The target is an ERCC4 domain-containing protein from Bacteria, and the sequence used here may be just one domain of it. Everything below is computed: the structures are models, and the verdicts on binding are predictions about the interface that no experiment has tested.

Target sequence: MRTSSSTAASRTTRRRGSSGKRRATRLSRSNGQEATIIIDTREQLEYSFDPRLAATLRRALPAGDYSVAGLEASVAVERKTIDDFVSTVIHTRERFSEELRKLAGYRAACVVVEAGLVDLLQKRYRGGAHPNAVLGSALSLILDYRVPVFFCSNRQAACSFVQAYLLAAHARWGT

The starting design is a 69-residue minibinder.

Starting sequence: MSEDDNYVFIFVEWSRRRGGRDKPRLNVIAYPDKKDDEDVKKLLKKIQKRIDKFVDKYNKRKAEEEEED

The two are predicted to dock like this:
């Protein structure tokens, strides 16, 4: 599956090759298969993952914005900007709860926020909600659904985290 | 990565026992580890205290709900 047909040369020839020196040695994966990150078709501005570490493919996901091939129904990442996160936990909690209920049944799922927790605590977001209310609402959802939340410093850090999270899931459960 | 990629992770730990004795806990950690940065350590302690207060209230409410059964 080299459906990302652009620059195909760099993806199609590598089963265990060395895309850079750190690929194989870093993960030491016993099965040796390369990961394919799945990008949900509704994700309009997708992350640019390191192509030396994973291929990408756009496909509809049952839940979340990102997953990894072979684990689409059991591993997922939900991505949110800080403004989306605040609006979601304050104004559209019930809809978000439906998504979290699906994710709670997954083998591994998380929410990734494209800002640091300190940004939330210092009200570096739009709208009038007090940081204590936002934090309390978010903590209630985490306690109720047991889906962890990662506050990543910025979008680039979130991208790096999502890649690492999905590659770790692939290494652990992928086939 | 070199520079400022900081992640703060909030997750639930809970025991397998039920019946009021199960107390979910919320933990917060930073990644990559910044143990040597004293400002980061102080901030995480403050955040953890706020989370602990919230979790205590949550656990009290859950215990009251179980008593009403």
């Amino acid at each position: 599956m080299r459906t990302s047909s652009s620059t195909a040369a760099s993806r199609t020839t590598r089963r265990r090759g060395s895309s850079g020196k750190r690929r194989a040695t870093r993960l030491s994966r016993s099965n040796g298969q390369e990961a394919t990150i799945i990008i949900d078709t509704r994700e309009q501005l997708e992350y640019s993952f390191d192509p030396r570490l994973a291929a990408t493919l756009r496909r509809a996901l049952p839940a979340g914005d990102y997953s990894v091939a072979g684990l689409e129904a059991s591993v997922a990442v939900e991505r949110k900007t800080i403004d989306d996160f605040v609006s979601t936990v304050i104004h559209t909690r019930e809809r978000f709860s439906e998504e979290l209920r699906k994710l709670a049944g997954y083998r591994a799922a998380c929410v990734v926020v494209e800002a640091g927790l300190v940004d939330l605590l210092q009200k570096r977001y739009r709208g009038g909600a007090h940081p204590n209310a936002v934090l309390g609402s978010a903590l209630s959802l985490i306690l109720d659904y047991r889906v962890p939340v990662f506050f990543c410093s910025n979008r680039q850090a979130a991208c790096s985290f999502v890649q690492a999270y999905l590659l770790a899931a692939h290494a652990r459960w992928g086939t | 990565m070199s520079e400022d990629d900081n992640y703060v992770f909030i997750f639930v730990e809970w025991s397998r026992r039920r019946g009021g004795r199960d107390k979910p806990r919320l933990n917060v950690i930073a990644y990559p580890d910044k143990k040597d940065d004293e400002d980061v350590k102080k901030l995480l302690k403050k955040i953890q205290k706020r989370i602990d207060k919230f979790v205590d209230k949550y656990n009290k409410r859950k215990a009251e709900e179980e008593e009403e059964d």

The binder's first strand lies along a target strand, with the backbones of V8 and I10 hydrogen-bonded to the target's F151 and V149. Around that pairing, Y7 rests on C152, A157 and F161, while I10 and L26 reach a greasy patch that includes L139. The binder's long helix covers the neighboring target helices with I47, I51, F54 and Y58. This design is the first baseline, and each variant is compared with the best design so far.

Problem: Y7 sits on the first strand, touching the target's C152, A157 and F161, and its side chain hydrogen-bonds to the backbone of A157. Should Y7D be avoided?

Solution: Not necessarily; it's predicted to be neutral, and the baseline stays as it was. D7 only grazes S153 and A157. The small, charged side chain gives up most of the tyrosine's contacts, so the contacts alone don't explain why the prediction holds steady.

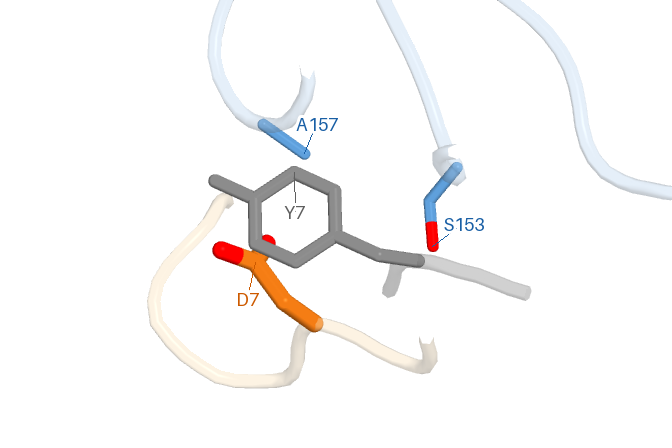
Y7D, with the old side chain in gray, the new one in orange and the target's S153 and A157 in blue; the old binder is laid onto the new pose. Only one of the repeated predictions is pictured each time, with dashes for its possible hydrogen bonds; a bond that most other predictions lack is treated as absent in the text.

Problem: E3 is in the opening loop, with no lasting contact. V12, on the first strand, touches the target's I142, L143 and R146. Would E3T + V12P strengthen how the binder grips the target?

Solution: Yes, the modelled grip is stronger, and both swaps join the baseline. P12 keeps I142 and R146 and trades L143 for P148, which the neighboring F11 now reaches too. Proline is still nonpolar, which probably suits this surface, but the two swaps are not tested apart.

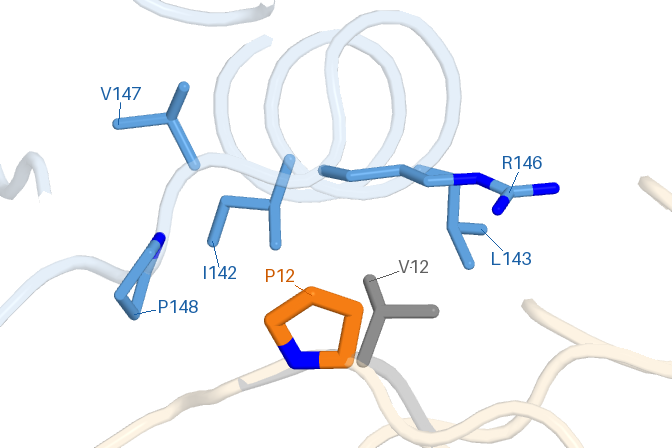
V12P beside the target's I142, L143, R146, V147 and P148.

Problem: D22 is in the loop between the binder's strands and makes no steady contact with the target. Does D22W improve binding to the target?

Solution: No, it makes predicted binding worse, so D22 stays. W22 finds no steady partner either. The swap replaces a negative charge with a large, mostly nonpolar ring, which may be a poor trade near the target's positively charged R146, though the contacts don't show the cause.

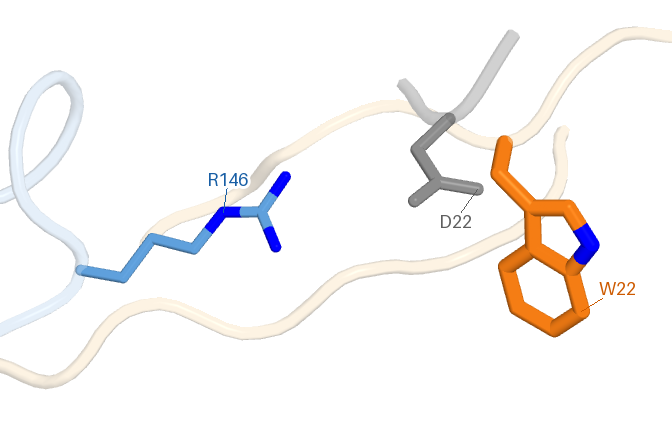
D22W near the target's R146.

Problem: F11, on the first strand, lies against the target's P148. Should F11H be avoided?

Solution: Yes, predicted binding drops, and F11 is kept. H11 only brushes P148. Histidine is smaller and more polar than phenylalanine, so it is probably a weaker match for a nonpolar proline.

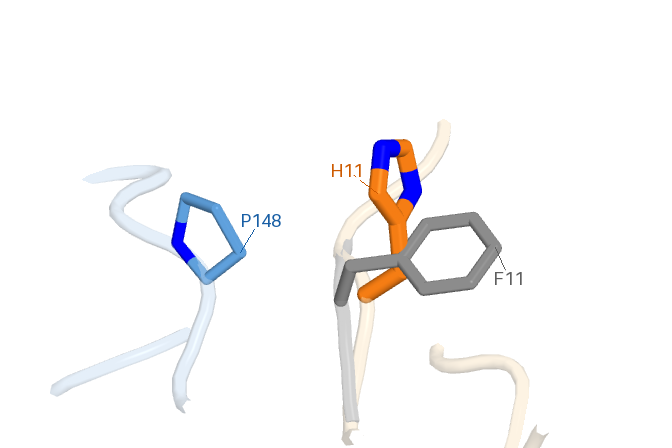
F11H beside the target's P148.

Problem: P12 touches I142, R146 and P148. Y58, on the helix, rests on L143 and hydrogen-bonds to D144. Would P12F + Y58H strengthen how the binder grips the target?

Solution: No, the grip is predicted to be far weaker, and the baseline is unchanged. The model can't place this variant with confidence, so there are no new contacts to read. Y58H shrinks a large ring that covers L143, which may hurt, but the blame can't be divided between the two swaps.

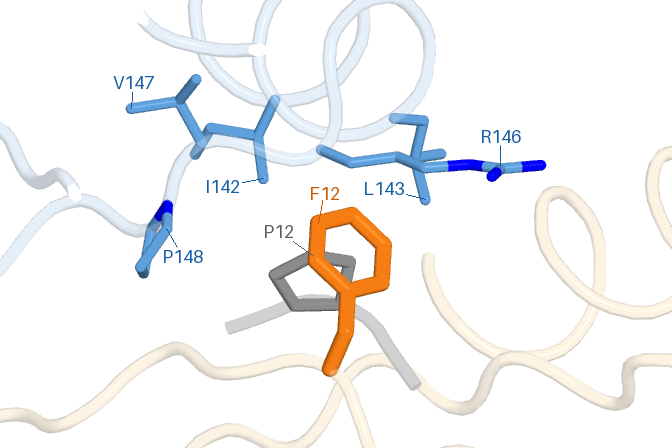
P12F beside the target's I142, L143, R146, V147 and P148.

Problem: S2, near the start of the chain, only skims N154, while P12 holds I142, R146 and P148. Does S2T + P12L improve binding to the target?

Solution: No, predicted binding gets worse, and neither swap is carried forward. T2 has no steady contact, L12 keeps only R146, and I10 loses I142. Leucine is as greasy as proline, so polarity is not the issue; the lost contacts around position 12 are the likelier reason.

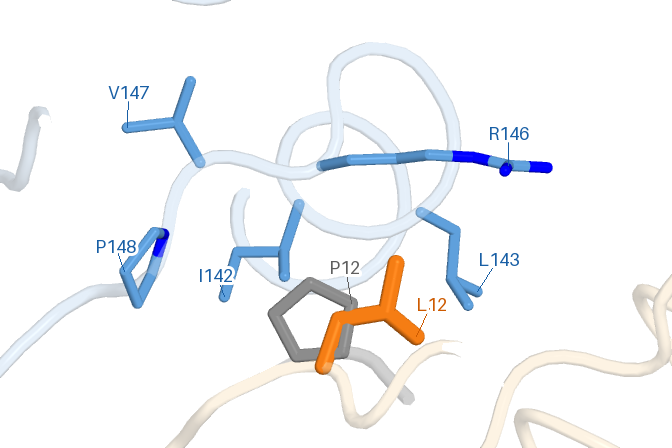
P12L beside the target's I142, L143, R146, V147 and P148.

Problem: L26, on the second strand, nestles against L139, I142 and L143. I47, on the helix, covers L117 and L121. Should L26Y + I47V be avoided?

Solution: Yes, predicted binding drops sharply, and the baseline stands. No reliable pose comes back. Tyrosine brings a polar hydroxyl to a nonpolar patch, and valine is smaller than isoleucine, so either swap could plausibly cost contact.

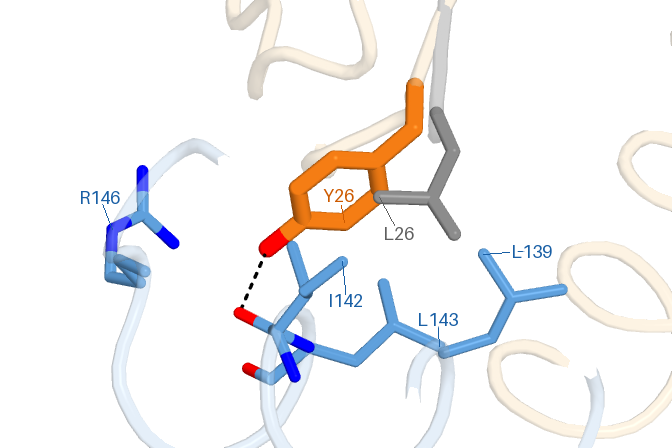
L26Y beside the target's L139, I142, L143 and R146.

Problem: N6, in the loop before the first strand, uses its backbone to hydrogen-bond to S153. D22 still has no steady contact. Would N6Y + D22E strengthen how the binder grips the target?

Solution: Yes, the predicted grip improves, and both swaps join the baseline. Y6 keeps the backbone bond to S153, and E22 keeps the negative charge without a steady contact. Next door, D5 now touches S153 and hydrogen-bonds to N154, which may help. F11 loses P148 and K62 loses a salt bridge with D144, so the gain is not free, and it can't be assigned to one swap.

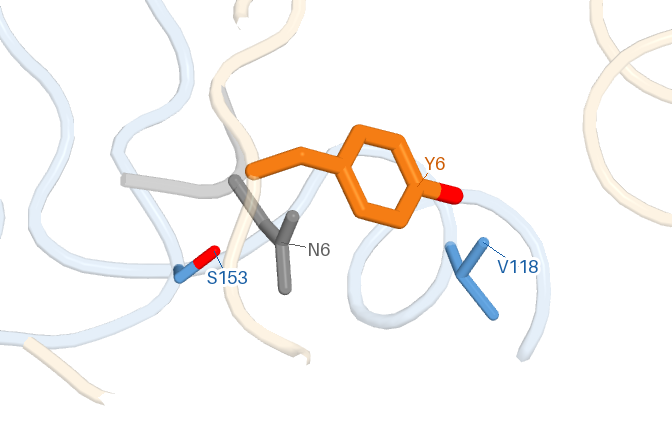
N6Y beside the target's V118 and S153.

Problem: Y6 holds S153 through its backbone, and P12 touches I142, R146 and P148. Does Y6R + P12E improve binding to the target?

Solution: No, it's predicted to be far worse, and the baseline is kept. The model settles on no trustworthy pose. A glutamate might be expected to like R146, but it would also put a charge beside nonpolar I142 and P148, which may outweigh that. Y6R could be at fault as well.

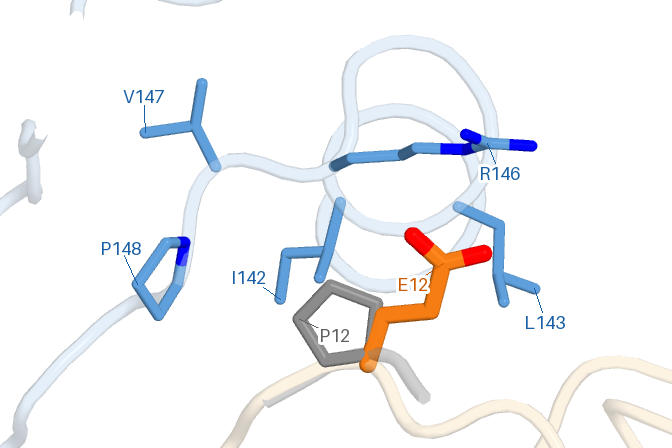
P12E beside the target's I142, L143, R146, V147 and P148.

Problem: F54, in the middle of the helix's contact face, covers G136, L139, S140 and L143. K62, farther along, only grazes D144. Should F54M + K62R be avoided?

Solution: Yes, predicted binding falls a long way, and both old residues stay. R62 does form a salt bridge with D144, but M54 shifts to N132, L135 and L139, losing G136, S140 and L143. Methionine is nonpolar but lacks the aromatic ring, so the lost coverage probably matters more than the new salt bridge.

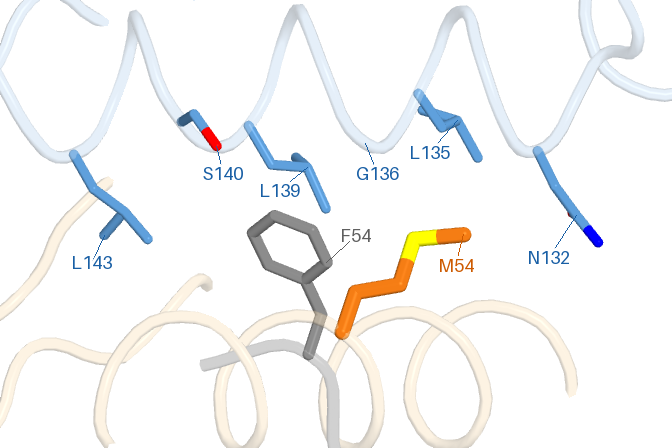
F54M beside the target's N132, L135, G136, L139, S140 and L143.

Problem: On the helix, I47 covers L117 and L121, and F54 covers G136, L139, S140 and L143. Would I47K + F54S strengthen how the binder grips the target?

Solution: No, the grip is predicted to be far weaker, and the baseline holds. The pose is too uncertain to read. Both swaps put polar side chains where nonpolar ones face leucines, a likely reason for the fall, though their shares are unknown.

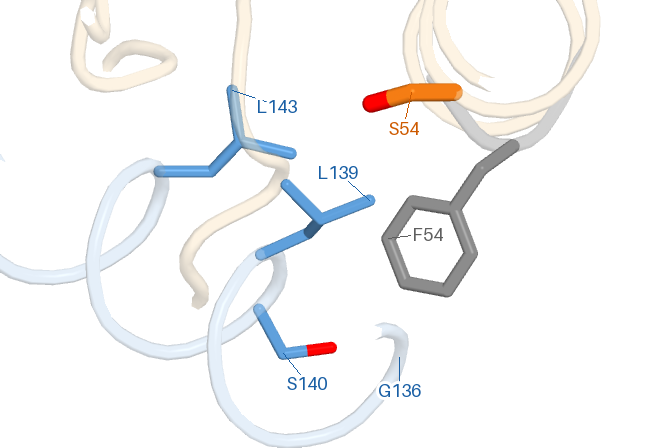
F54S beside the target's G136, L139, S140 and L143, with the variant laid onto the earlier design's pose.

Problem: R25, on the second strand, has no steady contact with the target. Does R25K improve binding to the target?

Solution: No, it's roughly neutral by prediction, so R25 stays. K25 makes no steady contact either. The swap keeps the positive charge at a spot away from the interface, which fits the flat result.

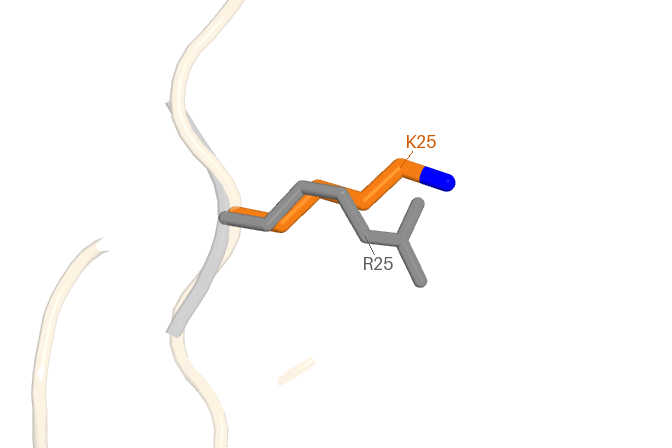
R25K, where no target residue is close enough to be drawn.

Problem: D5 touches S153 and hydrogen-bonds to N154. F9 lies against F150 and F161. I10 covers L139, I142 and F151, with its backbone bonded to V149. Should D5E + F9L + I10E be avoided?

Solution: Yes, predicted binding collapses, and none of the three is kept. There is no dependable pose to inspect. I10E would place a charge among nonpolar residues, a likely contributor, but the other two swaps can't be cleared.

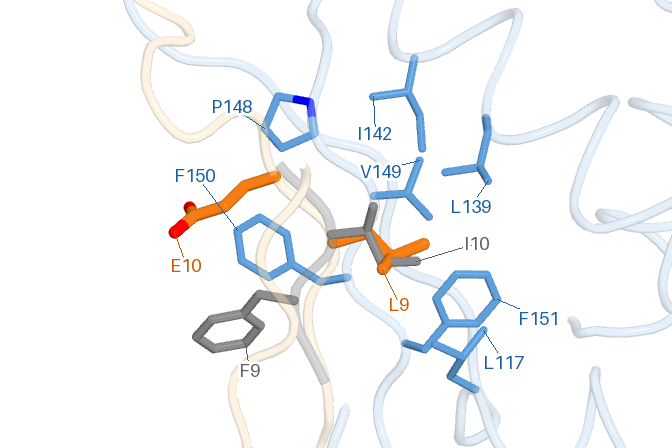
F9L and I10E beside the target's L117, L139, I142, P148, V149, F150 and F151.

Problem: Y7 touches C152, A157 and F161 and hydrogen-bonds to the backbone of A157. I51, on the helix, rests on L139. Would Y7V + I51V strengthen how the binder grips the target?

Solution: No, the predicted grip is much weaker, and the baseline is unchanged. V7 touches F150 and C152 but loses A157 and F161, while V51 keeps L139 and F11 regains P148. Losing the tyrosine looks like the obvious reason, yet Y7D was neutral in an earlier baseline, so the contacts don't settle it.

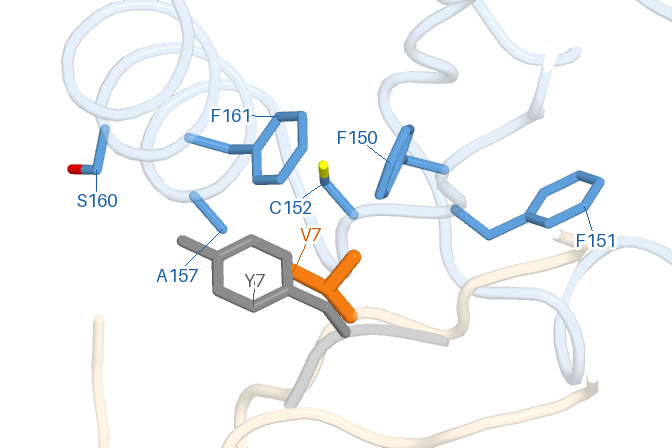
Y7V beside the target's F150, F151, C152, A157, S160 and F161.

Problem: I47 covers L117 and L121 from the helix. Does I47F improve binding to the target?

Solution: Yes, by prediction, and F47 joins the baseline. It keeps both leucines and adds L135, although I10 loses L139. As the only swap, it earns the credit: a larger, aromatic side chain probably covers more of this greasy surface.

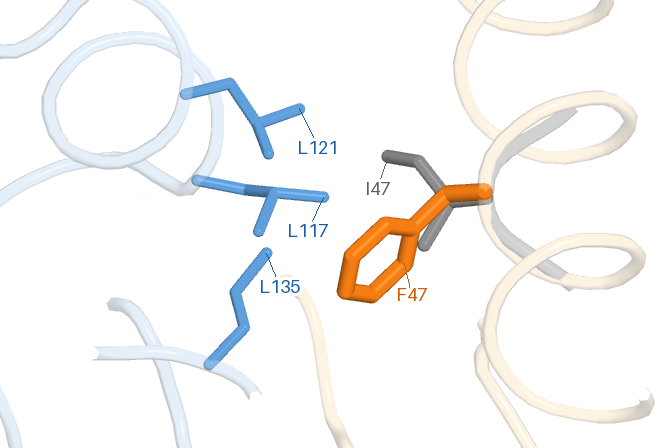
I47F beside the target's L117, L121 and L135.

Problem: I10 touches I142 and F151, with its backbone bonded to V149. W14, at the end of the first strand, rests on R146, and N27, on the second strand, has no steady contact. Should I10L + W14F + N27H be avoided?

Solution: Yes, predicted binding drops, and all three are left out. L10 keeps every I10 contact, F14 adds L143, and H27 stays idle. F11 reaches P148 and P12 reaches V147, but L26 loses L143. With more gained than lost, the contacts don't explain the result.

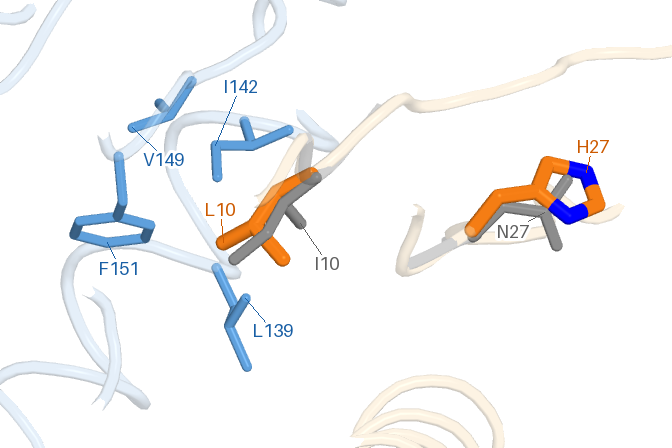
I10L and N27H, with the target's L139, I142, V149 and F151.

Problem: I10 holds I142, F151 and the V149 backbone, while R25 has no steady contact. Would I10L + R25K strengthen how the binder grips the target?

Solution: No, the grip is predicted to be weaker, and the baseline stays. The listed contacts don't change at all. Since R25K alone was neutral in an earlier baseline, I10L is the likelier drag, perhaps because leucine carries the same bulk in a different shape.

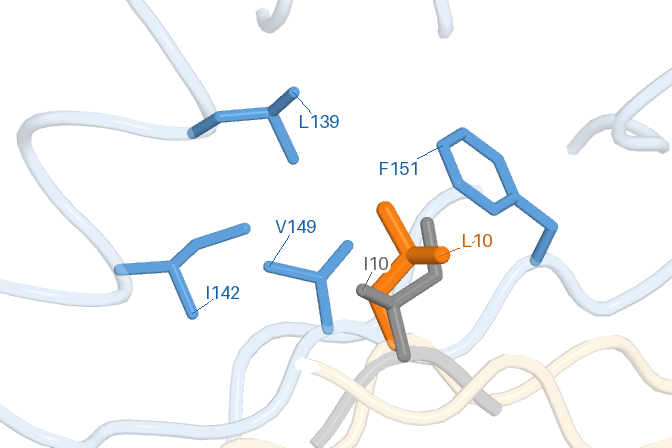
I10L beside the target's L139, I142, V149 and F151.

Problem: W14 rests on R146, P24 on the second strand touches L143, and Q48 on the helix has no steady contact. Does W14F + P24G + Q48R improve binding to the target?

Solution: Yes, by prediction, and all three swaps are carried forward. F14 touches both L143 and R146, G24 only skims L143, and R48 has no steady contact. F11 regains P148 and L43 gains L121, while I10 loses I142. F14's wider nonpolar contact may help, but the three swaps are not separated.

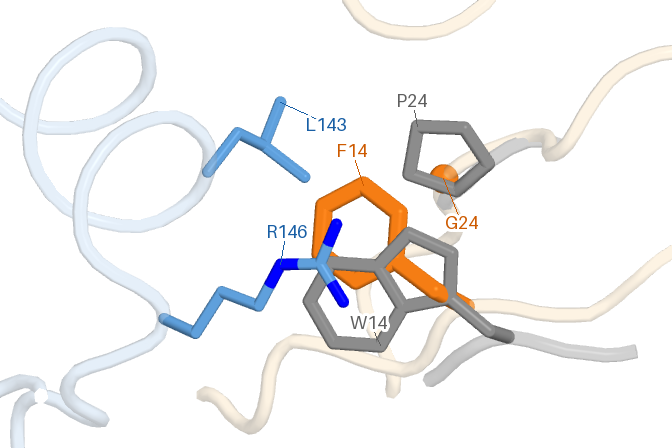
W14F and P24G beside the target's L143 and R146.

This last variant is the best design overall, and it is predicted to be far better than the start. It carries E3T, N6Y, V12P, W14F, D22E, P24G, I47F and Q48R.

Final sequence: MSTDDYYVFIFPEFSRRRGGREKGRLNVIAYPDKKDDEDVKKLLKKFRKRIDKFVDKYNKRKAEEEEED

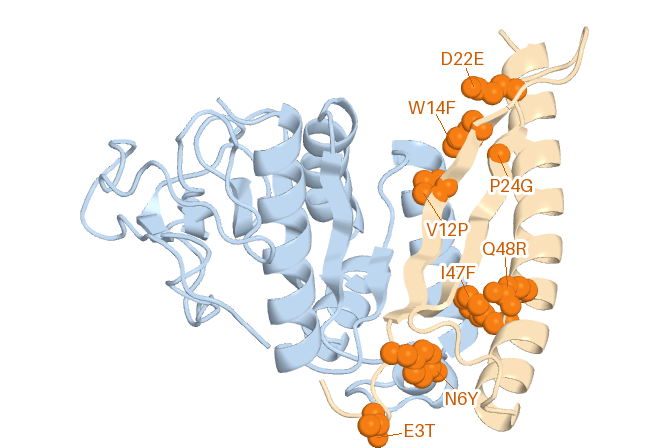
The whole final complex, with the target in pale blue, the binder in pale orange and the side chains that differ from the start as orange spheres.

What does this target want from a binder? The predictions favor a first strand whose backbone pairs with V149 and F151, flanked by nonpolar side chains. Position 10 favors isoleucine: both variants with leucine there do worse, and the one with glutamate does far worse, always alongside other swaps. Position 11 wants phenylalanine against P148, since histidine alone costs binding. Position 12 favors proline, with phenylalanine, leucine and glutamate all losing in company. Position 7 is less clear, because aspartate alone is neutral while valine, paired with I51V, does badly.

On the helix, position 47 favors a large aromatic over L117, L121 and L135, the best-isolated gain here. Position 54 favors phenylalanine over G136, L139, S140 and L143; both variants that replace it fall far, though each has a second swap. L26 and Y58 also look worth keeping, on thinner evidence.

At the edges, charge has a place. In the final model, E22 forms a salt bridge with R146 and K62 forms one with D144, whereas tryptophan at 22 hurts. The predictions advise against polar or charged side chains facing the leucine-rich helices, and against trading a broad aromatic contact there for one new salt bridge.